The target was a thioesterase from Actinomycetes, or possibly one domain of it, and the binder was a nanobody (VHH). The site spanned several strands of the target, a short loop and a helix, and it mixed arginines with hydrophobic side chains.

Target sequence: MRHEVTGADTAVSLGSGDVPVLATPRLIAWLEAATVRAAAPFTAPGRTTVGTEIRVRHLRATPVGGRVEVTAEAPAAEGRRLTFRVSAVDGAGELVADGEIHRVLVDRERFLASAPAAPAARPEGTEDSGNSKDSEG

Starting nanobody: QVQLVESGGGLVQPGGSLRLSCAASGFTFSYAAMTWVRQAPGKGPEWIAVIDGDVILPRTDSTKGRFTISRDNAKNTLYLQMTSLKPEDTALYYCAKEGYLSTELDYRGPGTQVTVSS

Residues are numbered sequentially along each chain, not by an antibody scheme. All structures and outcomes here were computed from models of the interface, not measured.

In the starting model, the binder's Asp52 in CDR2 formed salt bridges with target Arg47 and Arg110, while binder Val50, Leu57 and Arg59 lay along the target stretch from Glu78 to Arg80. In CDR3, Glu98 paired with target Arg80, and Tyr100 and Leu101 rested against Phe111 of the target helix.

The first design changed Leu57 to His in CDR2, and it outperformed the start in silico by a wide margin. Leucine had lain against target Gly79 and Arg80. Histidine kept those contacts and also reached target Leu105, perhaps because a flat, polar ring fitted better between loop and strand. Elsewhere, binder Val50 gained contact with target Arg80, and binder Tyr100 shifted toward target Arg80 and Val106, giving up its packing on Ser114 and its hydrogen bond to the Phe111 backbone. This design became the current lead.

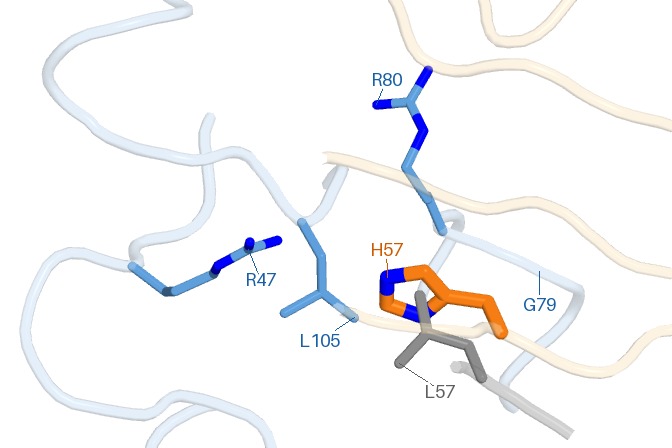
Leu57 to His, with the old side chain in gray, the new one in orange, and target Arg47, Gly79, Arg80 and Leu105 in blue. Throughout, dashed lines are the polar contacts of just the one model drawn; a bond that most other predictions lack is treated as absent in the text.

Changing Gly99 to Asn and Leu101 to Phe, both in CDR3, gave a design predicted to bind better than the current lead. Position 99 kept its backbone hydrogen bond to target Arg80. Where leucine had touched only target Phe111, the larger phenylalanine also reached the target's Val50 and Thr52. Binder Arg59 gained a salt bridge with target Glu78, and binder Tyr100 gained contact with target Arg110. Fuller hydrophobic packing was a plausible cause, although neither change was tested alone. Both were carried forward.

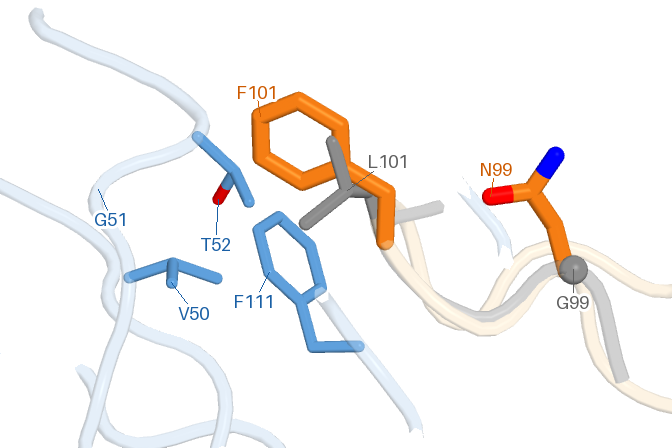
Leu101 to Phe and Gly99 to Asn, with target Val50, Gly51, Thr52 and Phe111.

With Tyr100 changed to Phe in CDR3, the design came out far behind in the prediction. In the current lead, tyrosine nestled among target Arg80, Val106, Arg110 and Phe111, hydrogen bonding to the backbone of Asp107 and, through its own backbone, to Arg80. Phenylalanine made neither bond and touched Arg110, Phe111 and Ser114 on the helix. The hydroxyl therefore seemed to hold the ring in place, and tyrosine stayed.

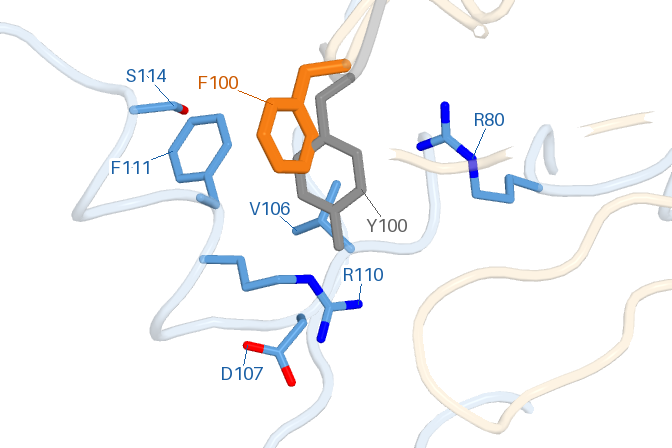
Tyr100 to Phe, with target Arg80, Val106, Asp107, Arg110, Phe111 and Ser114.

A design combining Ser30 to Gly in CDR1 with Arg59 to Asn in CDR2 was about level with the current lead by the score. Position 30 only grazed target Arg110 with either residue. Arg59 had lain against target Glu78 and Gly79 and formed a salt bridge with the glutamate, whereas asparagine made no consistent contact. The salt bridge apparently added little overall, as is common for ion pairs exposed to water. Neither change was kept.

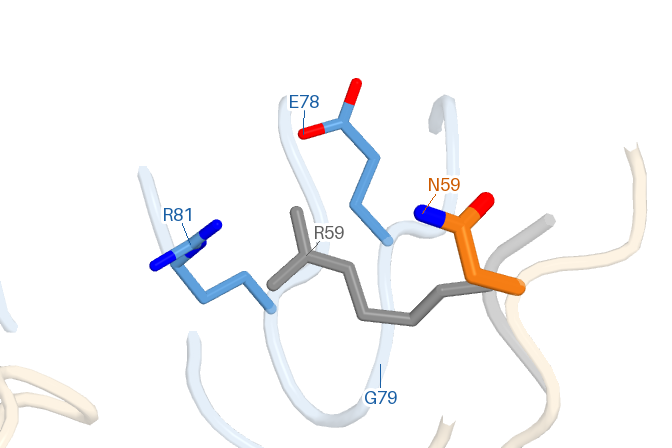
Arg59 to Asn, with target Glu78, Gly79 and Arg81.

Changing Asp52 to Gly in CDR2 was predicted to destabilize the complex severely. Aspartate had bridged target Arg47 and Arg110, made a backbone hydrogen bond to Arg47 and touched Arg80. With glycine, the nanobody could not be placed reliably on the target, so no new contacts could be read. The likely cause was the removal of a negative charge from a cluster of arginines, and the current lead stood.

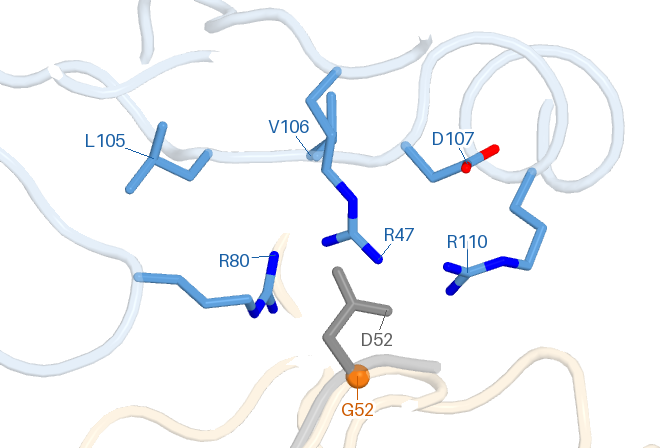
Asp52 to Gly, laid onto the earlier design's pose, with target Arg47, Arg80 and Arg110 among the residues drawn.

Thr103 to Val, in CDR3, left predicted binding essentially unchanged. Threonine had rested on target Arg80 and Val104, and valine did the same while also touching Arg81. The side chains have nearly the same branched shape, so the result suggested that the threonine hydroxyl was dispensable. The current lead retained threonine.

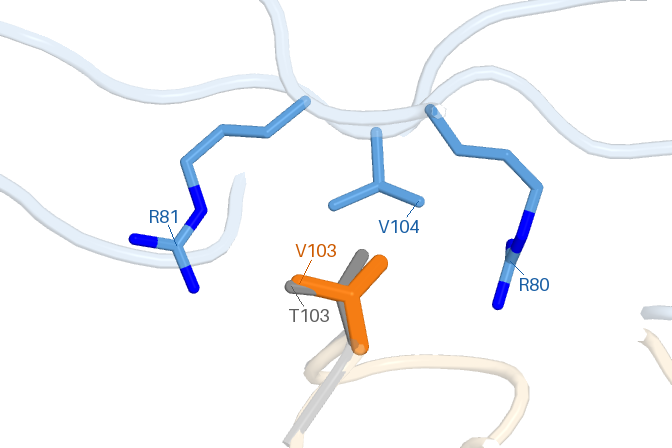
Thr103 to Val, with target Arg80, Arg81 and Val104.

When Asp52 was changed to Lys, the design greatly underperformed in silico. In place of the aspartate's salt bridges to target Arg47 and Arg110, the model offered no dependable binding arrangement. Lysine is longer and positively charged, and those arginines would be expected to repel it. The change was discarded.

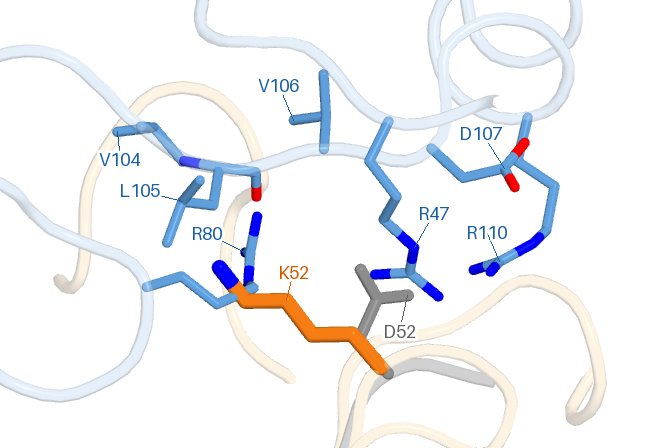
Asp52 to Lys, laid onto the earlier design's pose, with target residues including Arg47, Arg80 and Arg110.

Arg59 to Tyr, in CDR2, came out ahead in the prediction. Tyrosine gave up the salt bridge with target Glu78 but still lay against Glu78 and Gly79. Beside it, binder Pro58 gained a hydrogen bond with target Gly79, backbone to backbone, and binder Val50 moved its contact from target Arg80 to Gly79. An aromatic ring can lie flat on the exposed backbone around a glycine, which may have seated CDR2 more closely. That reading also fitted the asparagine variant, which had lost the salt bridge and supplied no packing in return. The Tyr59 design became the current lead.

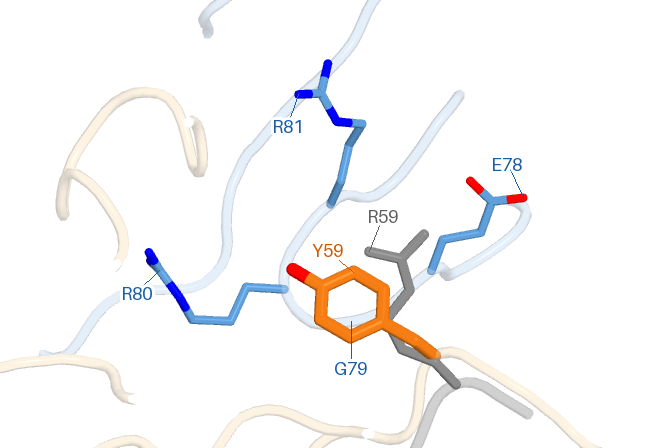
Arg59 to Tyr, with target Glu78, Gly79, Arg80 and Arg81.

The next design changed Glu98 to Tyr and Tyr100 to Phe in CDR3, and it was far inferior by the score. Glu98 had formed a salt bridge with target Arg80, and Tyr100 had hydrogen bonded to the backbone of target Asp107. Without the carboxylate and the hydroxyl, the nanobody's position became uncertain. Because Phe100 alone had already been very costly, the effect of Tyr98 could not be separated out. Both changes were dropped.

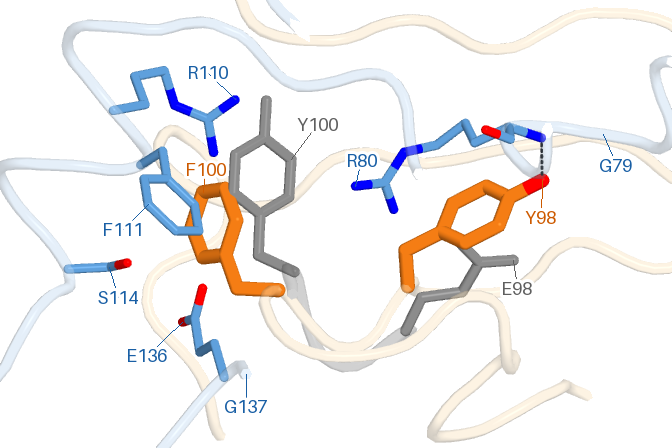
Glu98 to Tyr and Tyr100 to Phe, with target residues including Gly79, Arg80, Arg110, Phe111 and Ser114.

Changing the binder's Val50 to Tyr in CDR2 produced a design predicted to bind much worse. Valine had sat against target Gly79, and with tyrosine no trustworthy model of the complex emerged. There was probably too little room for a large ring so close to the target loop, although no contacts were available to confirm this. Valine was retained.

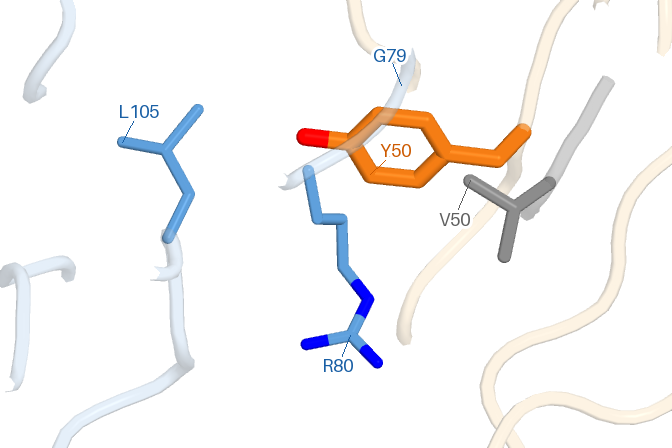
Binder Val50 to Tyr, with target Gly79, Arg80 and Leu105.

Tyr59 to Arg in CDR2, together with Tyr100 to Arg in CDR3, fell far behind the current lead in the prediction. Arg59 recovered its salt bridge with target Glu78, but the backbone bond between binder Pro58 and target Gly79 disappeared, as did the one from binder Asp52 to target Arg47. Arg100 kept contact with target Phe111 but left the tyrosine's other partners for Ser114, Ala115 and a salt bridge with Asp134. The new ion pairs evidently did not make up for what was lost. Since the design also undid a favorable change at position 59, either change could have contributed, and neither was adopted.

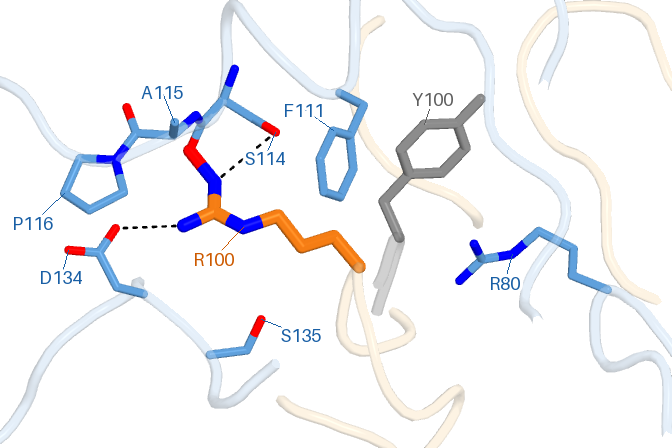
Tyr100 to Arg, with target residues including Arg80, Phe111, Ser114, Ala115 and Asp134.

Asp52 to Glu was predicted to destabilize the complex strongly. Glutamate preserved the salt bridges with target Arg47 and Arg110 and the contact with Arg80, losing only the backbone hydrogen bond to Arg47. The contacts alone hardly explained so large an effect. The extra methylene may have strained the fit, which would mean that length mattered here as well as charge. Aspartate stayed.

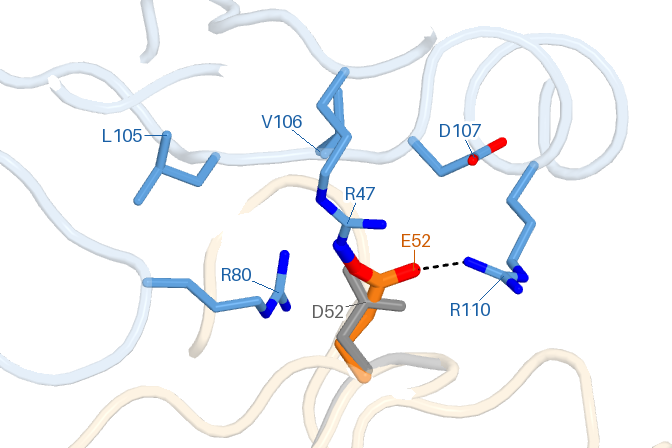
Asp52 to Glu, with target Arg47, Arg80, Leu105, Val106, Asp107 and Arg110.

A design with Tyr100 changed to Trp underperformed the current lead in silico by a large margin. Tryptophan touched only target Ser114, abandoning the tyrosine's contacts with Arg80, Val106, Asp107, Arg110 and Phe111. Binder Asp52 also lost its backbone bond to target Arg47. The indole was probably too bulky for the space and could not reproduce the hydroxyl's hydrogen bond, and the change was set aside.

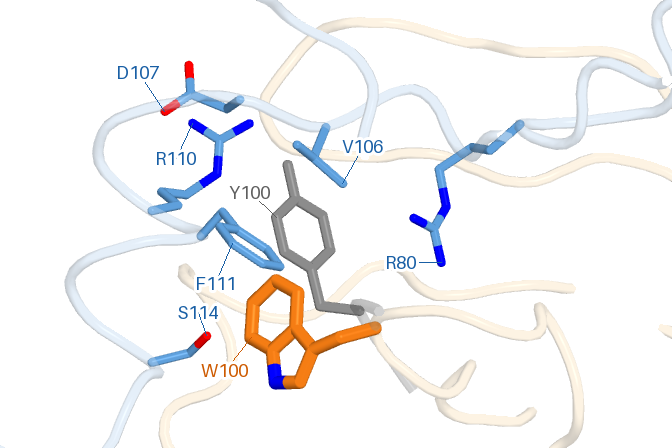
Tyr100 to Trp, with target Arg80, Val106, Asp107, Arg110, Phe111 and Ser114.

Changing Asp52 to Gln in CDR2 and Phe101 to Ile in CDR3 made a design that was markedly inferior by the score. Glutamine hydrogen bonded to target Arg47 and touched Arg47, Arg80 and Val106, but as a neutral residue it formed no salt bridges. Isoleucine still met the target's Val50 and Phe111 but no longer reached Thr52. New hydrogen bonds, from binder Tyr31 to target Arg110 and from binder His57 to target Arg47, did not compensate. The other variants at position 52 made glutamine a likely contributor, though the share of each change remained unknown. Neither was kept.

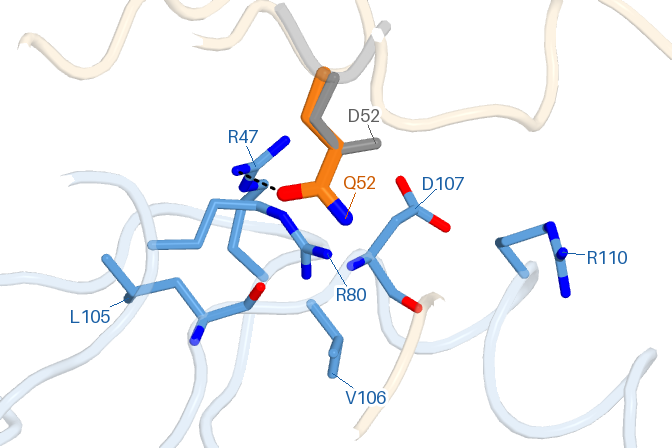
Asp52 to Gln, with target Arg47, Arg80, Leu105, Val106, Asp107 and Arg110.

Tyr100 to Arg, made on its own, was predicted to bind far worse than the current lead. Arginine kept the backbone bond to target Arg80 and the contact with Phe111, and it hydrogen bonded to Ser114. It lost the packing against Arg80, Val106 and Arg110 and the bond to Asp107, while binder Phe101 slipped away from target Thr52. A flexible, positive side chain presumably suited this arginine-flanked space poorly. The change was thus very costly even with Tyr59 present, and it was rejected.

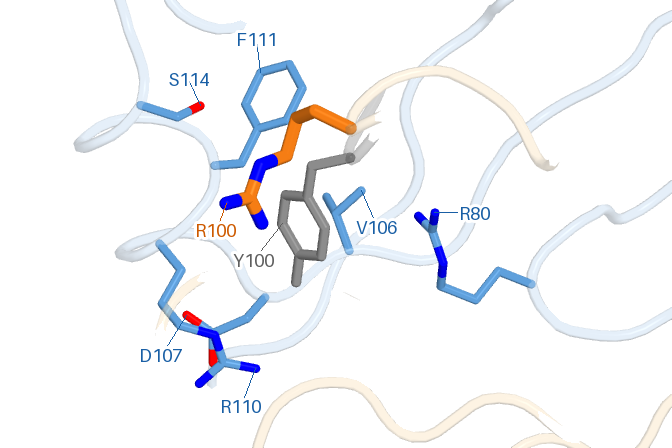
Tyr100 to Arg, with target Arg80, Val106, Asp107, Arg110, Phe111 and Ser114.

The best design of the series combined Leu57 to His, Arg59 to Tyr, Gly99 to Asn and Leu101 to Phe. It was predicted to bind far better than the start, and its interface was modelled with confidence.

Final nanobody: QVQLVESGGGLVQPGGSLRLSCAASGFTFSYAAMTWVRQAPGKGPEWIAVIDGDVIHPYTDSTKGRFTISRDNAKNTLYLQMTSLKPEDTALYYCAKENYFSTELDYRGPGTQVTVSS

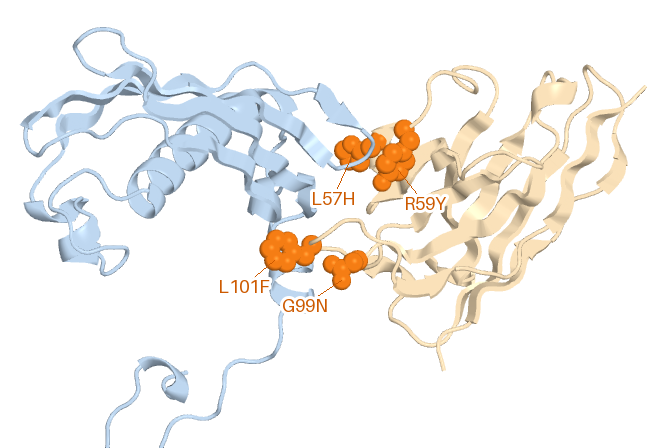
The final complex, with the target in pale blue, the binder in pale orange and the side chains that differ from the start as orange spheres.

Against this target, the predictions favored a binder anchored by Asp52 and Tyr100. Position 52 called for a short, acidic side chain between target Arg47 and Arg110. Position 100 called for a ring that fitted among target Arg80, Val106, Arg110 and Phe111, with a hydroxyl for the Asp107 backbone. Binder Glu98 supplied a negative partner for target Arg80, although it was never changed alone.

Around these anchors, the predictions favored rings: binder His57 reaching target Leu105, binder Tyr59 along target Glu78 and Gly79, and binder Phe101, introduced together with Asn99, against the target's Val50, Thr52 and Phe111. Binder position 50 did better with compact valine than with tyrosine, and position 103 accepted either threonine or valine. The changes to avoid were added bulk at binder position 50, positive charge at 52 or 100, and even conservative replacements of the anchors, such as Asp52 to Glu or Tyr100 to Phe.